Scientist: The target is the cell division protein SepF from Streptosporangiales: MMVKTLRPRDYNEALHVGHFFRNKRVPVVMDLTALPDDVAKQFVDFAAGLVFGRGGDMDRLAPKVFLLVPAGLARPAIVPDASPAG

The starting design is a 71-residue minibinder: MKFYPIEITKEQWKTLHSVLKEDGTEGAVAYVIEVSKNAVIVFAAPSLYKIFKKNIKKADSYRREFKGENS

Structure prediction before any mutation:
């Protein structure tokens, strides 16, 4: 299963997340670790808006890393462990 | 057809609106009311409202853990 991983460095790169999730319809790992927390919050709201509009799901993989799964696709088996305390 | 109100952030609405416009599905939203500088109420068709209900709790939780996990 193909998964696109993106590590945006500013909010202008939100279009890339939208492109892969909405247009290519592939799972996207959205790695926000390079962003200030206030910009990362904007990305989370952006991703939520994508899911609201197209369906699918958004899952947290790590504190600032998220998985977006388009509607109709299974979650990819390569998803990193997001539950450290277990 | 009945439209259901749901409160979301303006940032979430901005992205949702862009998706609806690009997909040609603006009819899934009847209208939008601004309720504060950061929030709107969107009146959504049943299928869109169901997606809101499923995901809004996750989005709210995910936003809170960026700056210290507590509120």
């Amino acid at each position: 299963m193909m998964v696109k991983t993106l590590r945006p460095r500013d909010y202008n790169e939100a279009l890339h997340v939208g492109h892969f999730f909405r247009n290519k319809r592939v799972p996207v790992v959205m790695d926000l670790t390079a962003l200030p927390d206030d910009v990362a919050k904007q990305f989370v709201d952006f991703a939520a808006g994508l899911v609201f509009g197209r369906g699918g799901d958004m899952d947290r993989l790590a504190p600032k890393v998220f998985l977006l799964v388009p509607a109709g696709l299974a979650r990819p088996a390569i998803v990193p462990d997001a539950s450290p305390a277990g | 057809m009945k439209f259901y109100p749901i409160e979301i952030t303006k940032e979430q609405w901005k992205t949702l609106h862009s998706v609806l416009k690009e997909d040609g599905t603006e009819g899934a939203v009847a209208y939008v009311i601004e309720v504060s500088k950061n929030a709107v109420i969107v009146f959504a068709a049943p299928s869109l409202y169901k997606i809101f209900k499923k995901n809004i709790k996750k989005a709210d939780s995910y936003r809170r853990e960026f700056k210290g996990e507590n509120s």

Where do they meet?

Colleague: Binder helix 1 lies along target D45, F46, G49 and L50, reaching R22 and R54. Helix 2 covers the target's D57–R60 strand and D37–V44 helical stretch. Both helices and binder strand 1 surround target F52. All structures and binding effects here are computed, not measured.

Scientist: Binder Q12 hydrogen-bonds to target D45, and binder F66 rests against target A40, K41 and V44. What does Q12K+F66Y do to affinity?

Colleague: It reduces predicted affinity, leaving no reliable pose. Either mutation could be responsible.

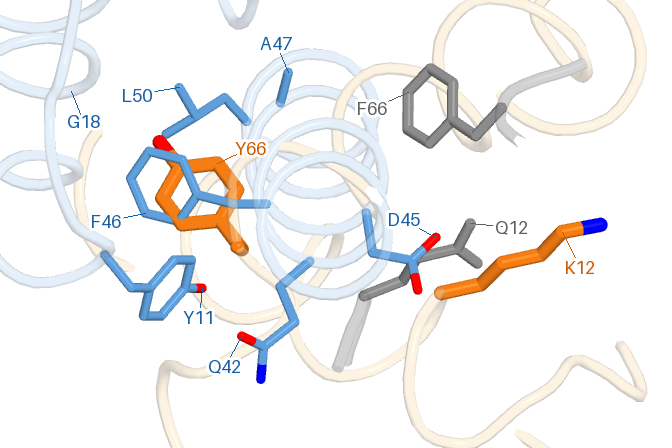
Q12K+F66Y overlaid on the earlier pose, with old side chains gray, new ones orange and target residues, including D45 and F46, blue. Only one of the repeated predictions is pictured each time, with dashes for its possible hydrogen bonds; the discussion ignores those that don't recur across predictions.

Scientist: Binder E22 and R63 form salt bridges with target R22 and D45, respectively. Would you expect E22R+R63V to help engagement?

Colleague: No, it should hinder it. No dependable pose emerges, perhaps because both charge pairs are removed.

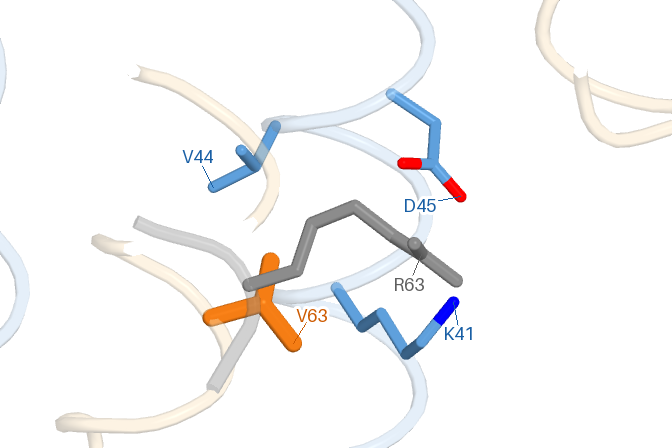
R63V beside target K41, V44 and D45.

Scientist: Binder I8, in strand 1, touches target F52. Is I8V a gain or a loss?

Colleague: A predicted loss, with uncertain placement. The shorter valine may not reach the ring.

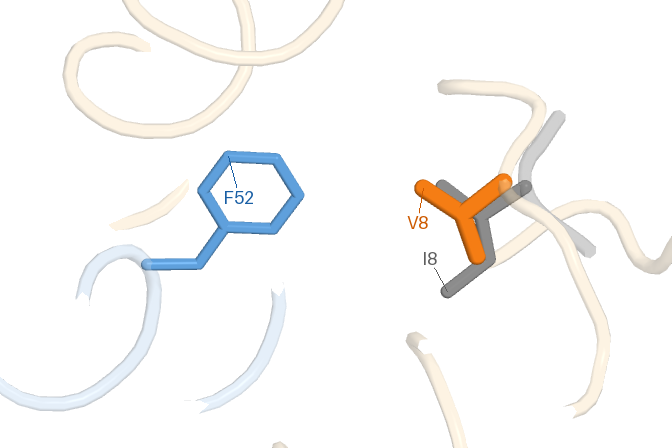
I8V beside target F52.

Scientist: Binder Y62 lies along the target strand, hydrogen-bonding to its M58 and R60 backbone. What does Y62W do to affinity?

Colleague: Modelled affinity falls, and the pose is unresolved. Tryptophan is bulkier and lacks the hydroxyl, so it probably fits poorly.

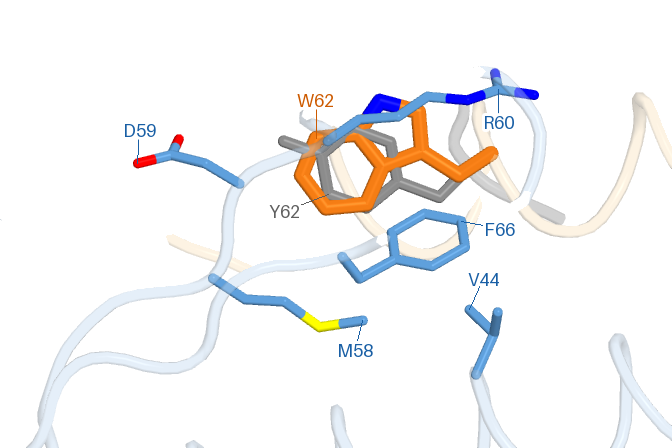
Y62W beside target M58, D59 and R60.

Scientist: Binder F66 contacts target D37, A40, K41, V44, K64 and F66. Would F66I help engagement?

Colleague: Yes, it is predicted to help, and this candidate becomes the template for further mutations. Isoleucine keeps those neighbours except V44. A compact hydrophobic group may fit better, and binder R63 also loses its like-charge encounter with target K41.

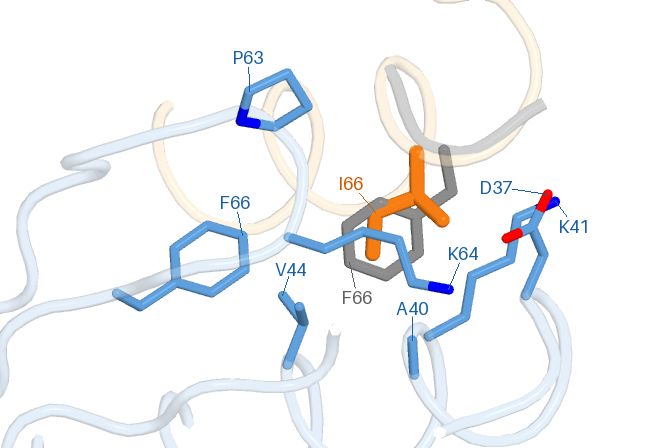
F66I among target D37, A40, K41 and F66.

Scientist: Binder E11 hydrogen-bonds to target Y11 and touches target D45. Is E11I a gain or a loss?

Colleague: A computed gain, and the template takes it. Isoleucine meets target Q42, D45 and F46, while binder S18 gains a hydrogen bond to target R22. Nonpolar packing probably suits this spot better than one acid beside another.

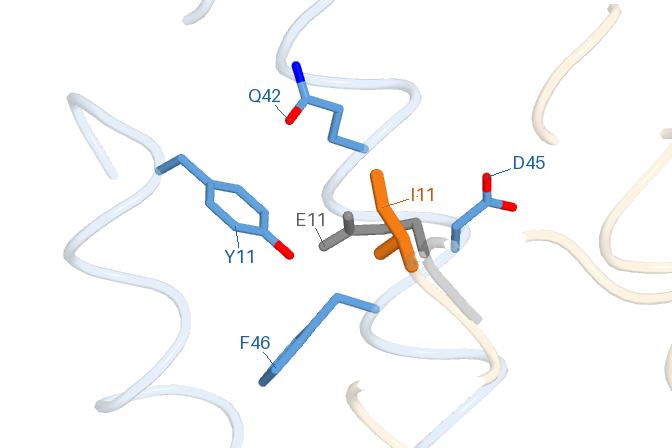
E11I beside target Y11, Q42, D45 and F46.

Scientist: Binder Q12 touches target A48 and F52 besides bonding to D45. What does Q12M do to affinity?

Colleague: It sharply reduces predicted affinity. Methionine only contacts target D45, without the hydrogen bond, and binder I8 and S18 lose contacts too. The amide may hold helix 1 in register.

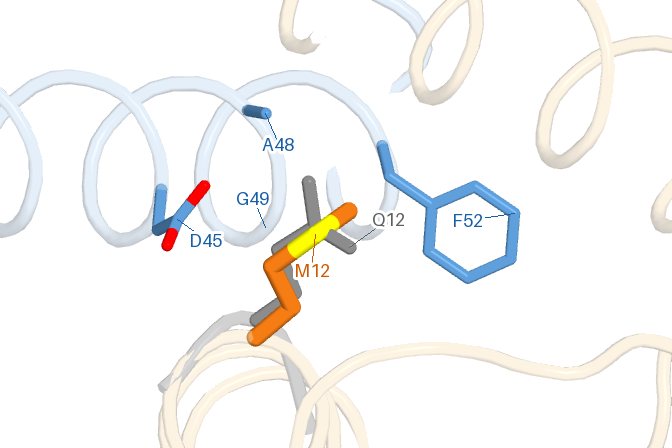
Q12M beside target D45, A48 and F52.

Scientist: Binder Y62 bonds to the target strand and leans on target F66. Would Y62R help?

Colleague: No, it should hinder engagement severely. There is no credible pose; arginine presumably cannot replace the ring and its hydroxyl.

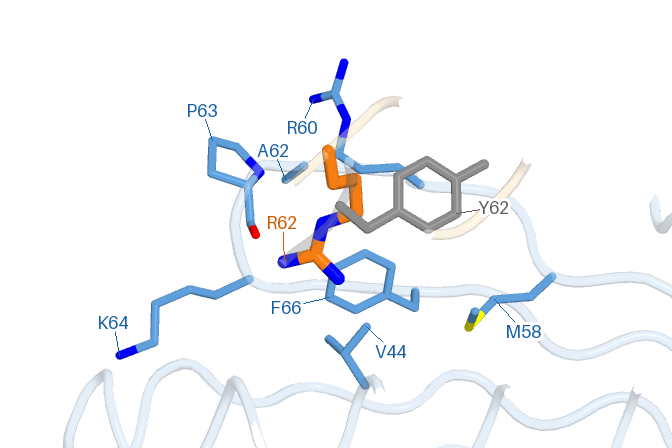
Y62R overlaid on the earlier pose, near target M58, R60 and F66.

Scientist: Back at binder Q12, against target D45, A48 and F52, is Q12F a gain or a loss?

Colleague: A large predicted loss, with no settled placement. Like methionine, phenylalanine cannot donate that hydrogen bond, which may explain both results.

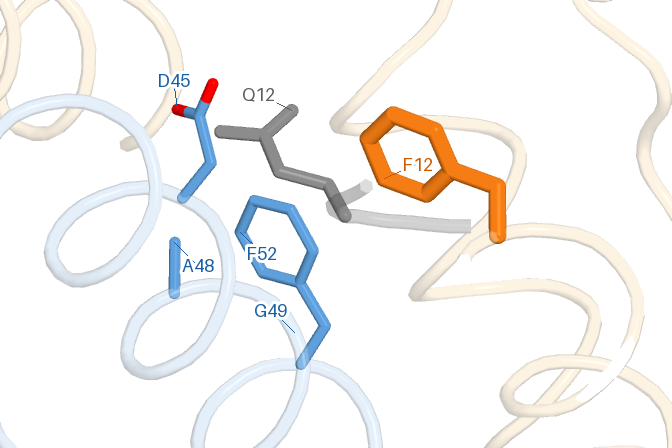
Q12F overlaid on the earlier pose, near target D45, A48 and F52.

Scientist: Binder Y62 and I66 both touch target F66. What does Y62S+I66K do to affinity?

Colleague: Computed affinity drops steeply, and the pose is unclear. Serine removes the ring, and lysine may be repelled by target K41 and K64, but the effects aren't separable.

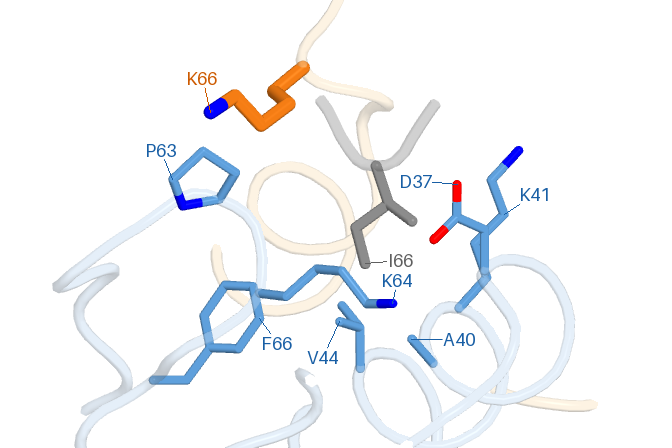
I66K overlaid on the earlier pose, near target K41, K64 and F66.

Scientist: Binder I56, in helix 2, sits against target F52. Would I56K help?

Colleague: Yes, it is expected to help, and joins the template. Lysine only grazes that ring, while binder N55 gains contact with target V51. The contacts offer no clear explanation.

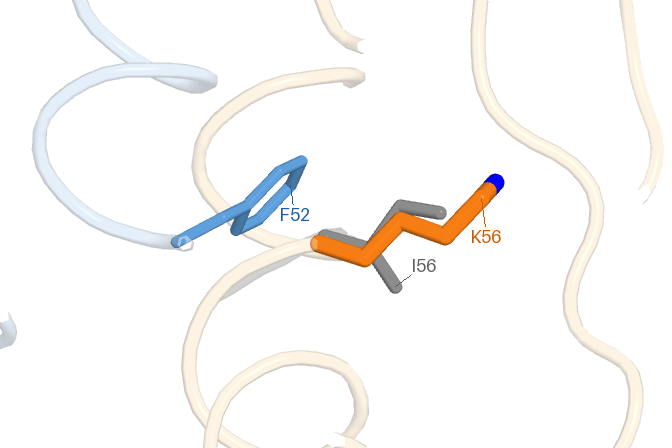
I56K beside target F52.

Scientist: Binder I66 meets target D37, A40, K41 and F66. Is I66M a gain or a loss?

Colleague: A modelled loss. Methionine keeps only target D37 and K41, and binder Y62 loses its hold on target M58. Branched isoleucine seems to seat this end better.

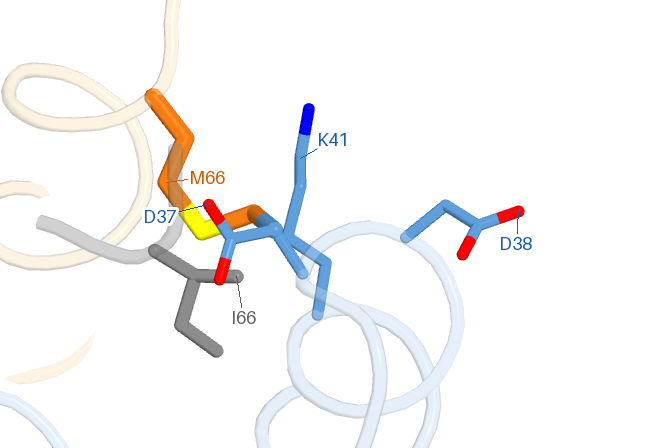
I66M near target D37, D38 and K41, with the old binder overlaid on the new pose.

Scientist: Binder F52 contacts the target's own F52, and binder K67 skims target D37 and K41. What does F52M+K67S do to affinity?

Colleague: It raises predicted affinity, so both enter the template. Methionine retains the ring contact, and serine hydrogen-bonds to target K41. Flexible packing, the new bond or reduced repulsion could contribute; neither mutation is tested alone.

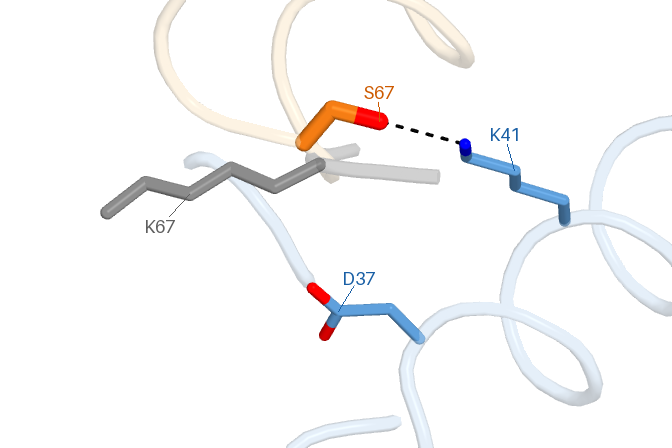
K67S beside target D37 and K41.

Scientist: Binder Y62 bonds to target M58, and binder I66 touches target D37 and its neighbours. Would Y62R+I66F help?

Colleague: No, it should strongly hinder engagement. Arginine keeps target R60 and F66 but loses M58 and D59; phenylalanine trades target D37 for V44. Both residues fare worse in the single comparisons, so both probably contribute.

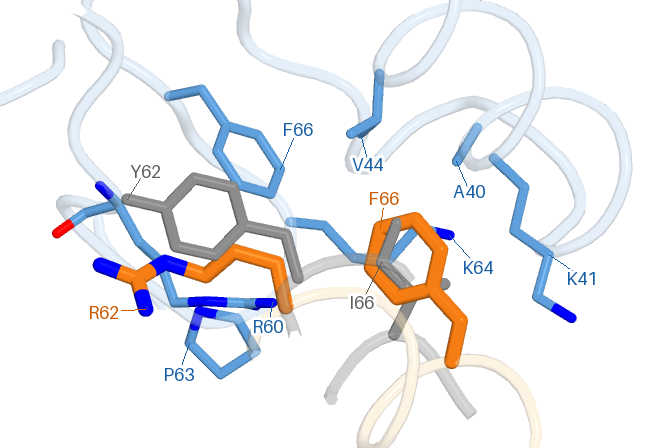
Y62R+I66F near target V44, R60 and F66.

Scientist: Binder I11 contacts target Q42, D45 and F46, and binder R63 pairs with that D45. Is I11F+R63A a gain or a loss?

Colleague: A heavy predicted loss. Phenylalanine just brushes target D45, and alanine retains only target K41. Lost packing and the missing salt bridge are both plausible causes.

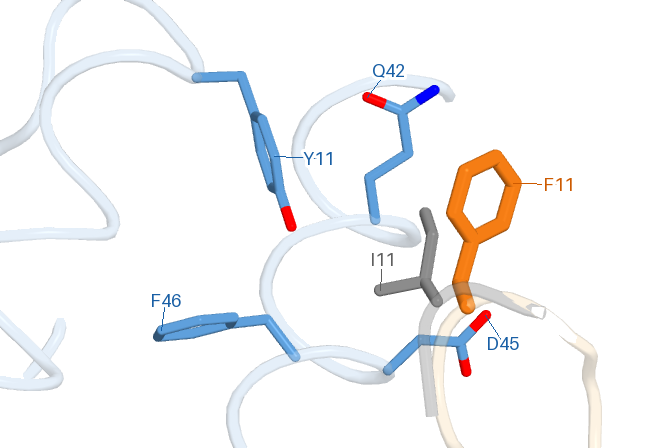
I11F near target Q42, D45 and F46.

Scientist: Binder K56 hardly reaches target F52. What does K56R do to affinity?

Colleague: It leaves modelled affinity about the same, so lysine stays. Arginine's contact is similarly marginal, which may be why.

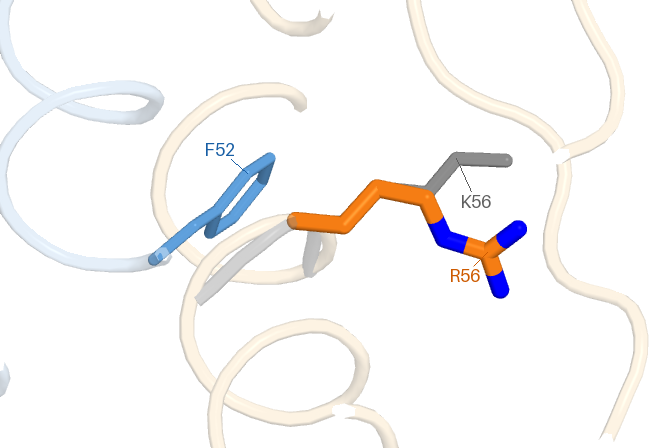
K56R beside target F52.

Scientist: Would K56A, trimming that lightly touching lysine, help?

Colleague: No, predicted engagement seems unaffected, and the template stands. Alanine does contact target F52. Since it matches both basic residues, the earlier gain probably reflects removing isoleucine rather than adding charge.

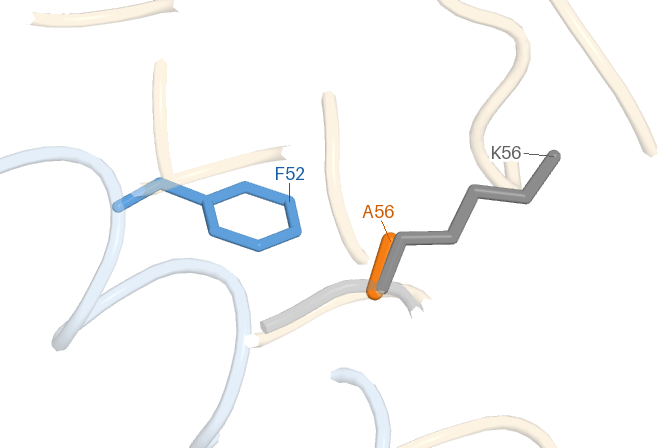
K56A beside target F52.

Scientist: Binder M52 and N55 touch target F52, with N55 also meeting target V51. Is M52L+N55A a gain or a loss?

Colleague: A large computed loss. Leucine has no stable contact, alanine loses target V51, and binder Q12 loses its bond to target D45. The pair may rearrange the packing around target F52.

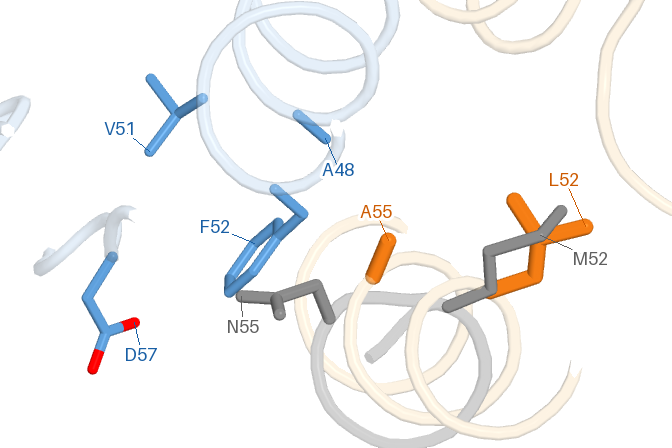
M52L+N55A near target A48, V51 and F52.

Scientist: Binder S18 hydrogen-bonds to target R22, and binder D23 forms a salt bridge with target R54. What does S18D+D23L do to affinity?

Colleague: Predicted affinity hardly moves, so neither is kept. Aspartate retains the backbone bond to target R22, and leucine lies against target R54 without the bridge. This end may be tolerant, or the effects may cancel.

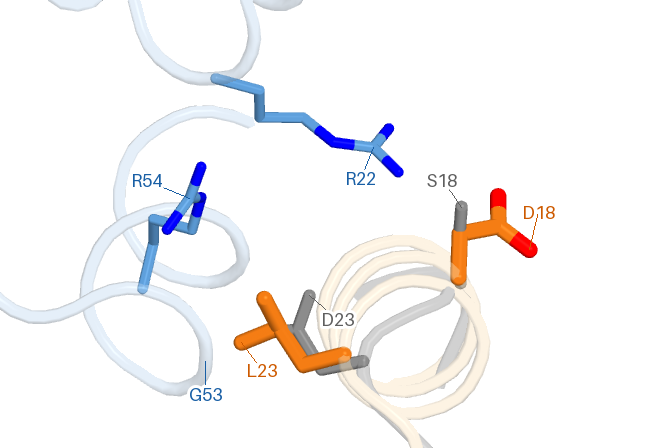
S18D+D23L near target R22, G53 and R54.

Scientist: Which candidate is best overall?

Colleague: E11I+F52M+I56K+F66I+K67S, with a confidently modelled interface and far better predicted binding than the start: MKFYPIEITKIQWKTLHSVLKEDGTEGAVAYVIEVSKNAVIVFAAPSLYKIMKKNKKKADSYRREISGENS

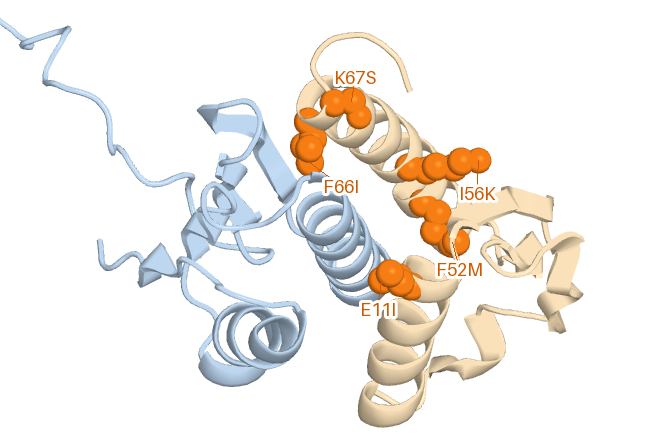
The final complex, with the target pale blue, the binder pale orange and the mutated side chains as orange spheres.

Scientist: What does this target want from a binder?

Colleague: The predictions favor two hydrogen-bonding anchors: binder Q12 against target D45, and binder Y62 against the target M58 backbone. They favor isoleucine at binder position 8 against target F52, at 11 against target F46, and at 66 against target A40 and F66. Binder M52 and N55 around target F52, R63 paired with target D45, and S67 bonded to target K41 also look favorable, though only from double mutations.

They disfavor replacing either anchor, shortening binder I8, glutamate at 11, and phenylalanine or methionine at 66. Binder position 56 accepts lysine, arginine or alanine, but isoleucine is best avoided there.